# Reshaping a nanobody against a nucleotidyl transferase domain protein

The starting design was a 118-residue nanobody set against a largely helical face of a polymerase nucleotidyl transferase domain-containing protein from candidate-phyla bacteria. Every structure and binding outcome described here was computed rather than measured.

Target sequence: MTVQDKLKTEKAREIIRGGNLTYVGMFGSFAKGLQNKKSDVDILFNYNKDKKFSLFDMVDIQEQFEELLGRKVDFVPINGIKKEIKEEVLNSVIDIYGQR

Starting nanobody: QVQLVESGGGLVRPGGSLRLSCAASGSDFSGYYYGWYRQAPGKQRELVARITKSGRAAYADSVKGRFTISRDNAKNAVYLQMNSLKPEDTAVYYCNANKGPGSEENYWGQGTQVTVSS

The two are predicted to dock like this:
Amino acid sequence: MTVQDKLKTEKAREIIRGGNLTYVGMFGSFAKGLQNKKSDVDILFNYNKDKKFSLFDMVDIQEQFEELLGRKVDFVPINGIKKEIKEEVLNSVIDIYGQR
Amino acid sequence: QVQLVESGGGLVRPGGSLRLSCAASGSDFSGYYYGWYRQAPGKQRELVARITKSGRAAYADSVKGRFTISRDNAKNAVYLQMNSLKPEDTAVYYCNANKGPGSEENYWGQGTQVTVSS
């Protein structure tokens, strides 16, 4: 299974639901088809603003995605994209779940 | 199932240090996420430190830089090193184990008292 396929599984949906995430996208090398064996998976997310969401949630969810994918994950909130790469990320991101 | 027993609490002066231990028994220790919560009289229980299965840690702002959570999978133990203790750290400290966000599995120890007083 590809990383994209793994992110569309019921197991991935359980992570998304349990974390109160409203959006998940894949960006970086995997979204561009430039990945290698050592590439991290870059995940862009948003969350339900009506729910508490903290650093505790981020580390837990990042861990759950790493277990799902068998590789390191960079777990980035949509409002946390560095300005220098924001346009590139948003133009190349593959939407997995929900809306931005 | 997991059973959790905390130890290492006590009375310490401001600026002092304590190391709490959480001994876990029962199910697979390495399959759980662990946290240290604390509860002062008349207050809600609050999460102060969290550690994932791979050892990734997070802290409440009130303890960041002073507290360190760690785990030892070989000893089935979780630790909380508490340095530069303040009177406002006075609370019962609880060890918690679960399977991560959205899990209904939650196990709690009975707690250990930490009192910071001159």

Residues are numbered sequentially along each chain, without an antibody numbering scheme, and belong to the binder unless labeled as the target's.

CDR2 supplied most of the interface. A58 sat against a hydrophobic patch formed by target L55, F56 and V59, while R50 and framework residue L47 also leaned on target F56. Beside this patch ran an acidic stretch, where R50 formed a salt bridge with target D60, K53 with target E67, and R56 with target E63 and E66. T52 and S54 both hydrogen-bonded to target E63. From the other loops, Y33 in CDR1 rested on target D60 and E63, and P101 in CDR3 on target D60 and Q64.

A script chose the changes, building each variant from the best design so far, called the parent.

## P101Y/G102E

The P101Y/G102E variant's predicted grip on the target was looser than the parent's. In CDR3, P101 had rested on target D60 and Q64, whereas tyrosine lay against target G18. G102 had grazed that same glycine, and glutamate found no lasting partner. Losing the proline's compact fit may have mattered, though the changes were not tested separately. The starting design remained the parent.

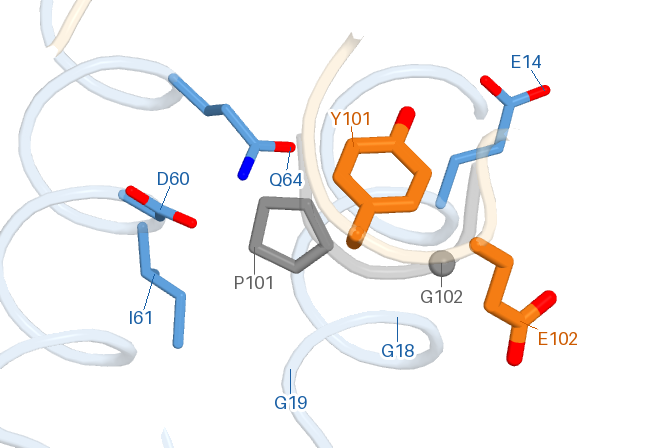
P101Y/G102E, with old side chains in gray, new ones in orange, and target residues including G18, D60 and Q64 in blue. Here and below, any dashes link polar atoms that lie close in one sampled model; the text counts only contacts that most of the models share.

## R56K/A57T

With R56K/A57T made, recognition of the target was predicted to improve. Lysine kept the arginine's salt bridges to target E63 and E66 and its contact with target Q62, but no longer lay against target V59. Neighboring position 57 only brushed that valine, before and after. Positive charge still met the acidic surface, but the contacts did not explain the gain. Both changes were carried forward.

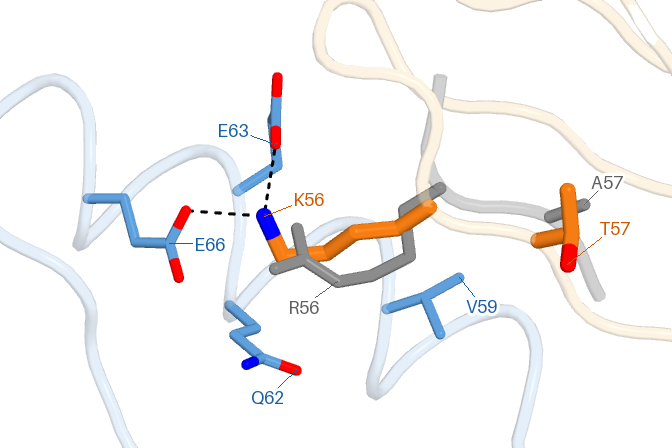
R56K/A57T beside target V59, Q62, E63 and E66.

## R50K/Y59D

When R50K/Y59D was modeled, the complex was stabilized. K50 preserved the contact with target F56 and the salt bridge to target D60, and now also nestled against that aspartate. Position 59 stayed peripheral, skimming target L55 as well as F56. Elsewhere, K56 reached target V59 and framework residue A60 met target F56, while Y33 lost target D60. Closer seating on the hydrophobic patch may have helped, and this variant became the parent.

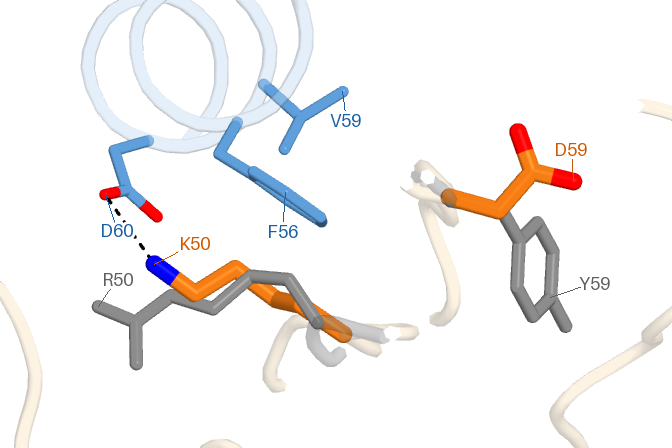
R50K/Y59D with target F56, V59 and D60.

## S54E/T57R

With S54E/T57R in place, the binder was expected to bind far worse. S54 had hydrogen-bonded to target E63 through both backbone and side chain, while T57 hardly reached target V59. The variant could not be placed reliably, so its contacts were unknown. A glutamate next to target E63 plausibly brought both crowding and charge repulsion. Neither change was kept.

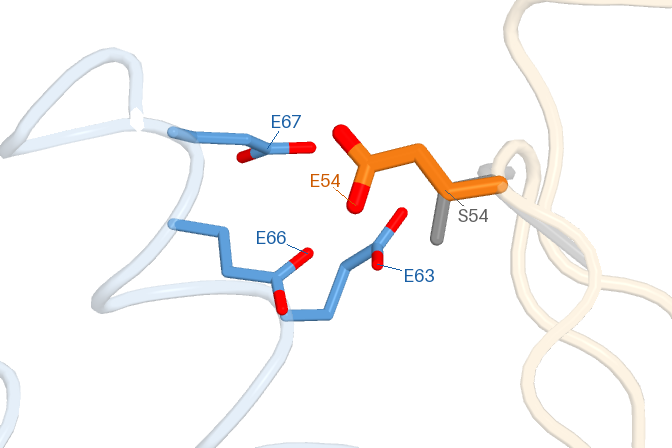
S54E laid onto the parent's pose, near target E63, E66 and E67.

## K50R/G100P

The K50R/G100P variant was predicted to leave the nanobody better able to bind. The restored arginine held target F56 and the salt bridge to target D60. In CDR3, P100 lightly touched target D60 and Q64, where glycine had made no stable contact. Its neighbor P101 traded target D60 for target E14 and I15, Y33 regained target D60, and K56 let go of target V59.

Proline restricts a backbone that glycine leaves flexible, so it may have settled the loop in a useful shape, although its effect was not isolated. This variant became the parent.

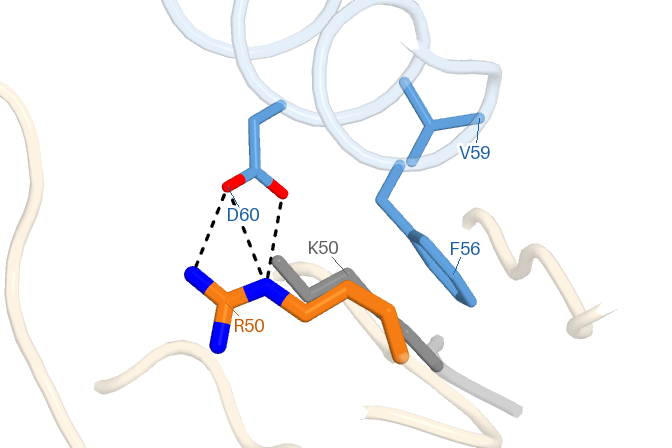
K50R alongside target F56, V59 and D60.

## S54Y/A58W

In the presence of S54Y/A58W, computed binding appeared greatly diminished, and no dependable arrangement emerged. Serine had bonded to target E63, and alanine had tucked against target L55, F56 and V59. Although tryptophan is hydrophobic, these close-fitting CDR2 sites probably lacked room for large rings. The parent stayed.

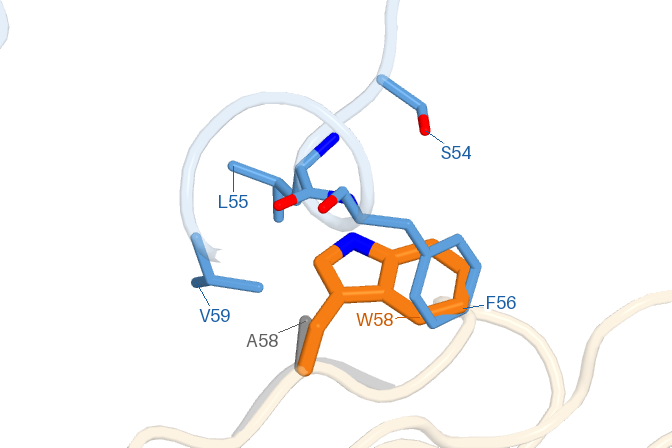
A58W laid onto the parent's pose, with target S54, L55, F56 and V59.

## Y33P/T52V

The Y33P/T52V variant's modeled grip was much looser. Proline gave up the tyrosine's contacts with target D60 and E63. Valine, similar to threonine in shape but lacking its hydroxyl, lay against target V59, D60 and E63 without the hydrogen bond. P101 also lost target E14, I15 and Q64. Added contacts from R50 and K56 apparently could not compensate, and the variant was dropped.

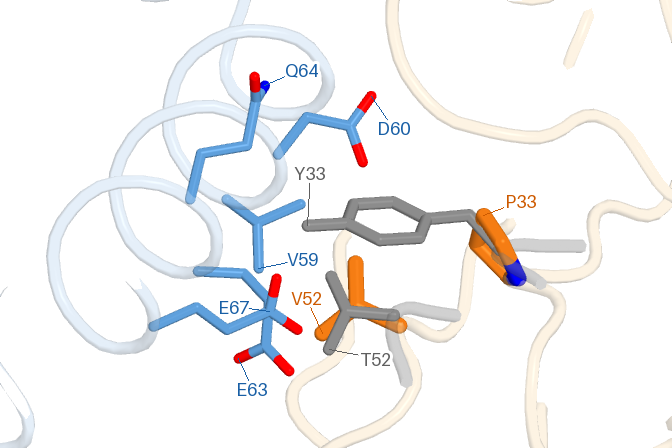
Y33P/T52V facing target V59, D60, E63, Q64 and E67.

## Y33F/S54G

Once Y33F/S54G was made, predicted recognition deteriorated. Phenylalanine kept the ring contacts with target D60 and E63. Glycine kept the backbone hydrogen bond to target E63 but lost the one from serine's side chain. That missing bond offered the simplest explanation, though the tyrosine hydroxyl may also have contributed. The parent was retained.

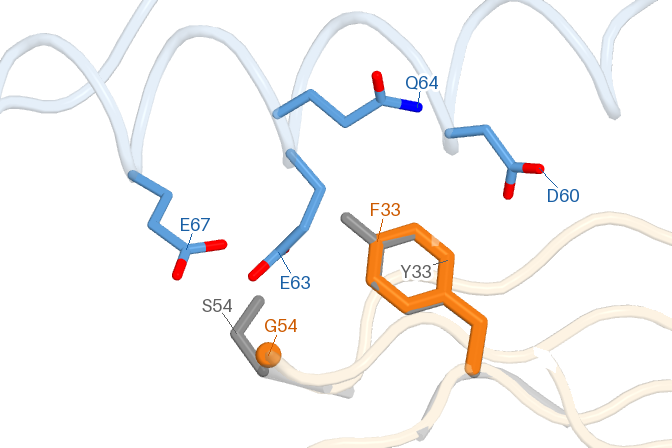
Y33F/S54G near target D60, E63, Q64 and E67.

## S54T/N98L

When S54T/N98L was modeled, the complex was strongly destabilized. Threonine preserved serine's hydrogen bonds to target E63 and also pressed against it. Position 98 in CDR3 had no persistent target contact in either form, and P101 lost target I15. These modest differences did not explain so large a decline, and the changes were discarded.

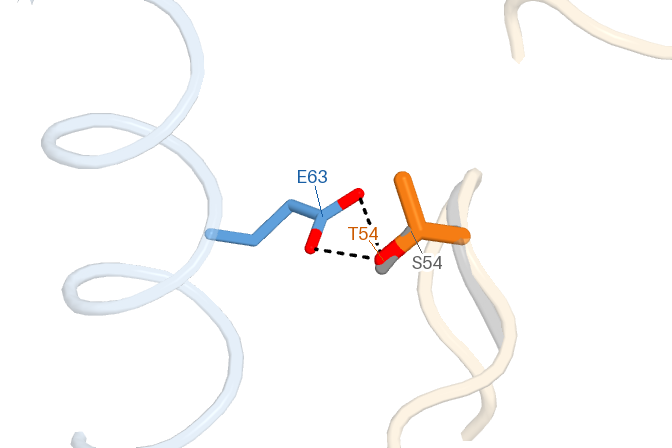
S54T next to target E63.

## T52F/P100Y

With T52F/P100Y in place, the nanobody was predicted to bind far worse and had no trustworthy position on the target. T52 had fitted against target V59 and hydrogen-bonded to target E63, which phenylalanine's bulkier, nonpolar side chain was unlikely to reproduce. Replacing P100, at the fringe of target D60 and Q64, may also have loosened CDR3. The parent stood.

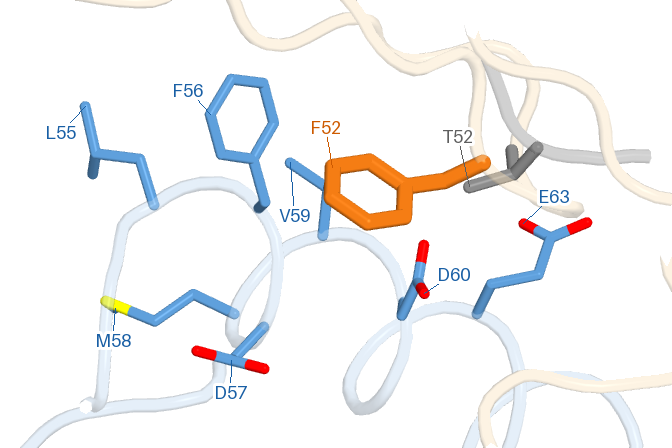
T52F laid onto the parent's pose, among target residues including V59, D60 and E63.

## R50D/T57S

The R50D/T57S variant was expected to be much less able to bind, and its placement was uncertain. R50 had lain on target F56 and paired with target D60. Aspartate would shorten that reach and put like charges together, a likelier cause than trimming T57, which only skimmed target V59. Neither change went forward.

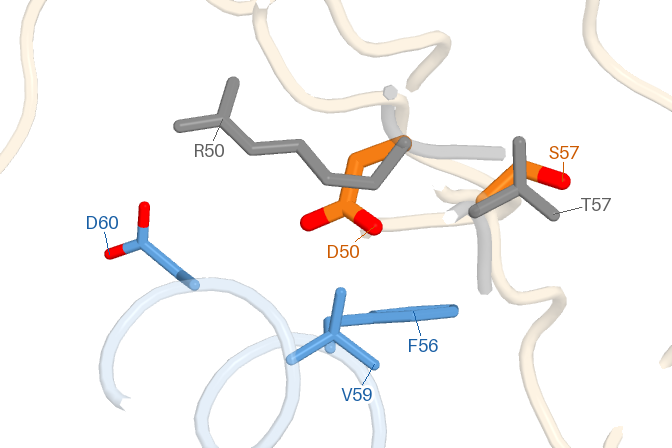
R50D/T57S with target F56, V59 and D60.

## S54Y/P100S

In the presence of S54Y/P100S, predicted binding fell sharply, leaving no credible bound arrangement. Tyrosine probably could not fit where serine had bonded to target E63. Serine at position 100 also removed the proline's backbone constraint near target D60 and Q64. The parent was unchanged.

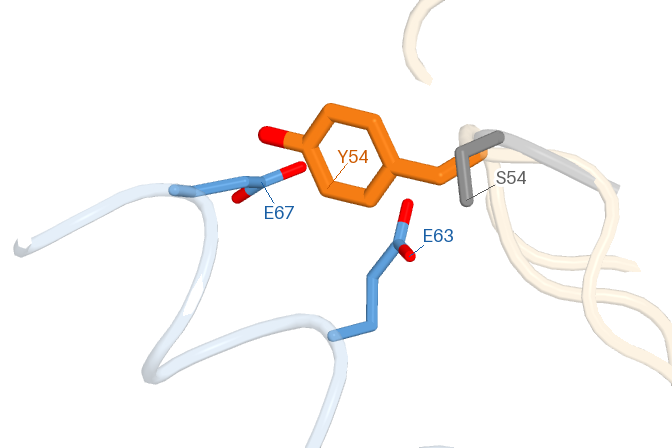
S54Y laid onto the parent's pose, beside target E63 and E67.

## K53H/P101H

The K53H/P101H variant's computed grip was far looser. Histidine, usually uncharged at neutral pH, still touched target E67 from position 53, but a hydrogen bond replaced the salt bridge. H101 hydrogen-bonded to target Q64 while losing the proline's fit against target E14, I15 and Q64. The new bonds seemed poor substitutes, and the variant was set aside.

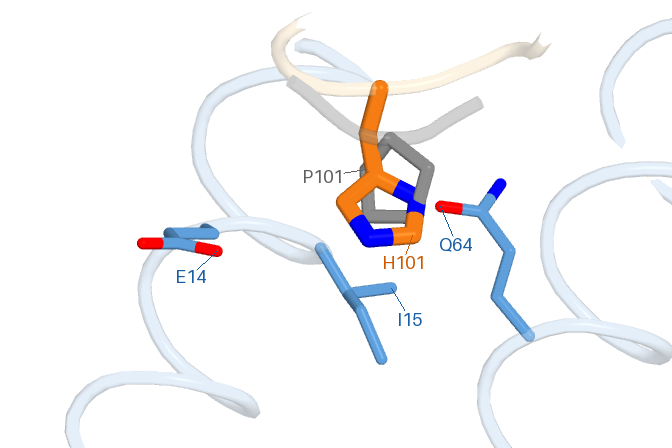
P101H near target E14, I15 and Q64.

## A58L/D59Y

With A58L/D59Y made, recognition was predicted to deteriorate severely, and the new contacts could not be established. A58 had sat against target L55, F56 and V59, with D59 at the edge of that patch. Tyrosine at position 59 had been compatible with the starting pose, so crowding by leucine was the stronger suspect. The parent was kept.

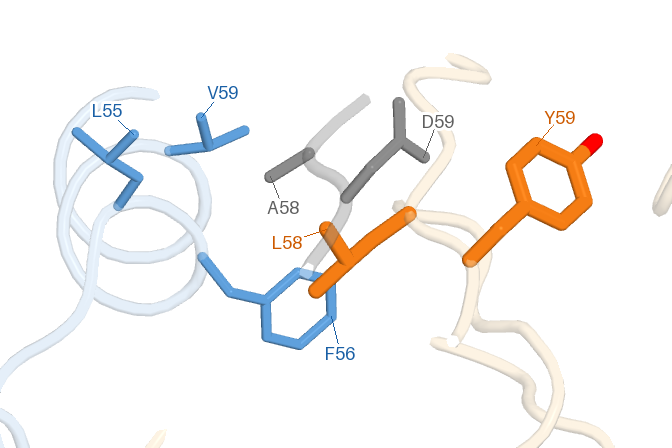
A58L/D59Y by target L55, F56 and V59.

## R50Y/T52D

When R50Y/T52D was modeled, the complex was greatly destabilized and had no well-defined geometry. Tyrosine removed the charge that had paired with target D60. Aspartate placed an acid where threonine had hydrogen-bonded to target E63. Both plausibly worsened the match to this negative surface, and neither was adopted.

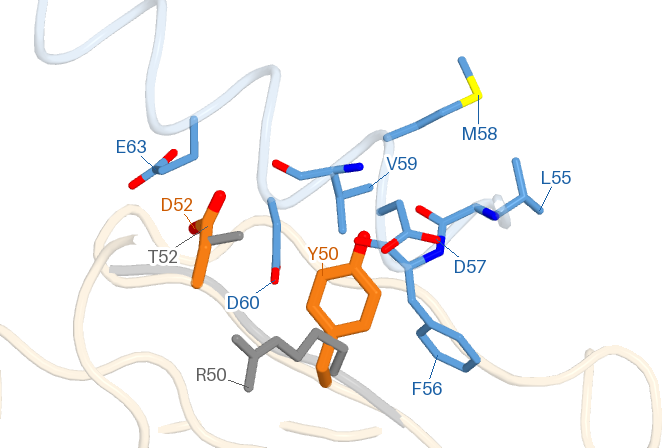
R50Y/T52D laid onto the parent's pose, with target residues including F56, V59, D60 and E63.

## S54F/A58L

With S54F/A58L in place, the binder was expected to bind much more weakly and could not be positioned with confidence. Phenylalanine removed the hydroxyl that had bonded to target E63, while leucine added bulk against target L55, F56 and V59. The result again suggested tight space around CDR2. The parent remained.

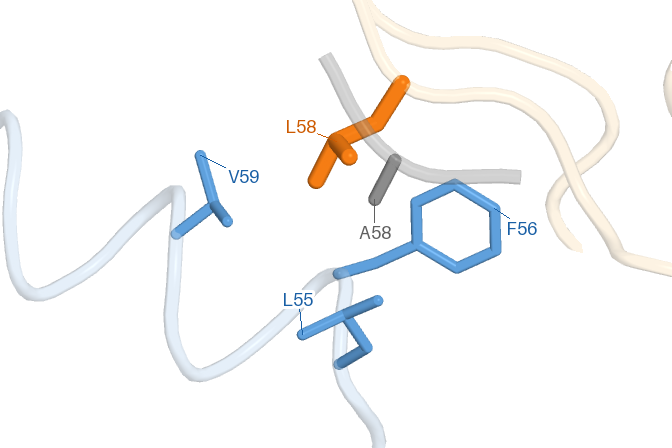
A58L with target L55, F56 and V59.

## Y33S/S54R

The Y33S/S54R variant was predicted to leave the nanobody far less able to bind, with no reliable complex to inspect. Serine removed the ring that had covered target D60 and E63. Arginine's charge suited the acidic surroundings, but its length may have prevented the close approach S54 had made to target E63. Both changes were dropped.

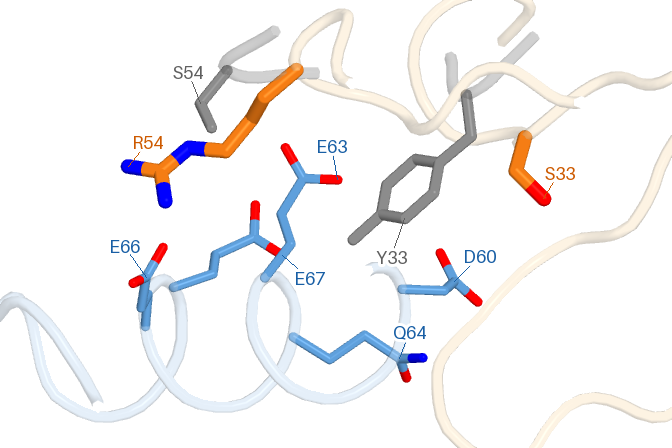
Y33S/S54R near target D60, E63, Q64, E66 and E67.

## K53Y/P101F

In the presence of K53Y/P101F, modeled binding appeared much diminished. Y53 lay against target E63 and E67 and hydrogen-bonded to the latter, but the salt bridge was gone. F101 kept target Q64 while exchanging target E14 and I15 for target G18, G19 and I61. Broader contact apparently did not make up for the lost charge or proline shape, and the parent stayed.

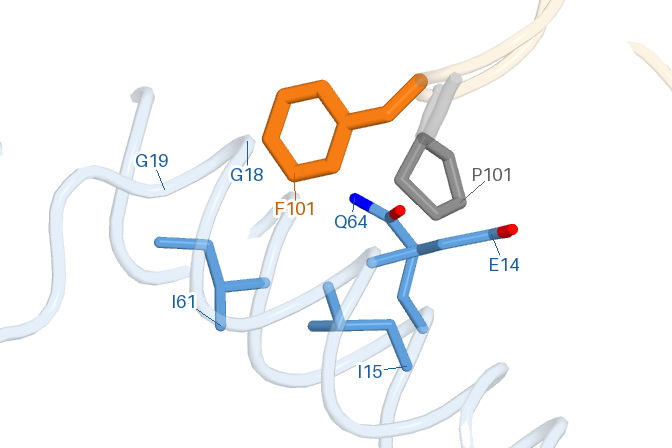
P101F among target E14, I15, G18, G19, I61 and Q64.

## T52E/D59G

The T52E/D59G variant's predicted grip was much looser, and its bound position was unresolved. Glutamate brought length and negative charge to the spot where threonine had met target V59 and E63, probably a poor match. D59 had only brushed target F56, though glycine could have made the backbone more mobile. The variant was not kept.

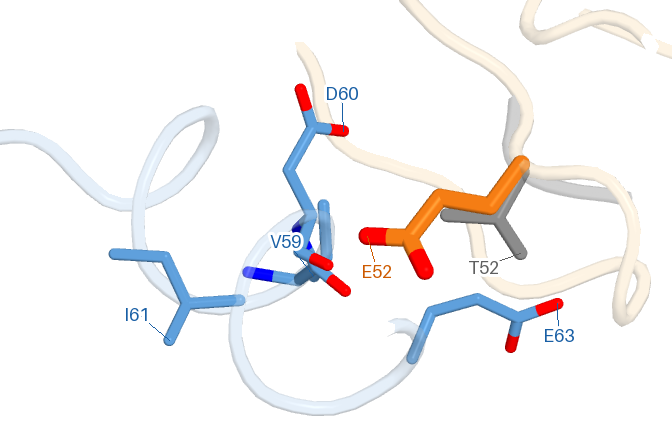
T52E laid onto the parent's pose, beside target V59, D60, I61 and E63.

## The resulting design

The best design overall came from the K50R/G100P step. Because position 50 had returned to arginine, it differed from the start by R56K/A57T/Y59D/G100P. Its predicted binding was far better than the starting design's, and its interface was modeled with confidence.

Final nanobody: QVQLVESGGGLVRPGGSLRLSCAASGSDFSGYYYGWYRQAPGKQRELVARITKSGKTADADSVKGRFTISRDNAKNAVYLQMNSLKPEDTAVYYCNANKPPGSEENYWGQGTQVTVSS

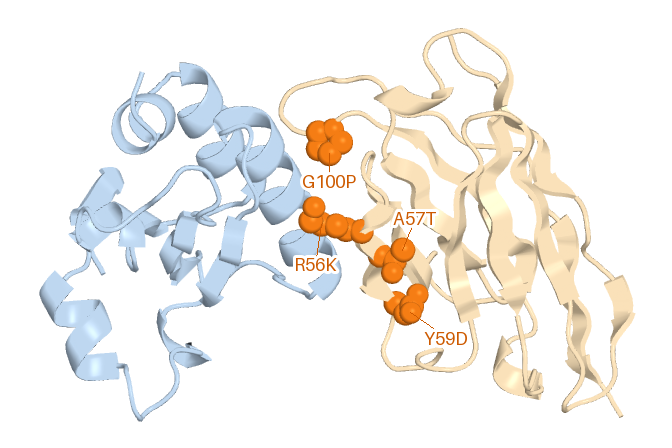
The whole final complex, with the target in pale blue, the binder in pale orange, and side chains that differ from the start as orange spheres.

## What this target wants from a binder

The predictions favored positive charge along the target's acidic stretch: arginine or lysine at position 50 for target D60, lysine at 53 for target E67, and lysine at 56 for target E63 and E66. They also favored the small hydroxyl-bearing T52 and S54 as hydrogen-bond partners for target E63.

At the hydrophobic patch, the preferred arrangement was a small A58 against target L55, F56 and V59, with L47, R50 and A60 gathered around the phenylalanine. The best design also kept the Y33 ring over target D60 and E63, and carried prolines at 100 and 101, the latter meeting target E14, I15 and Q64.

The predictions argued against acids at binder positions 50, 52 and 54, extra bulk at 52, 54 and 58, loss of the charge at 53 or the aromatic ring at 33, and aromatic replacements for P101. Because the changes came in pairs, each of these preferences is an inference. Together they pointed to a binder with small side chains where it sits closest to the target and long, positive ones reaching out to the surrounding acids.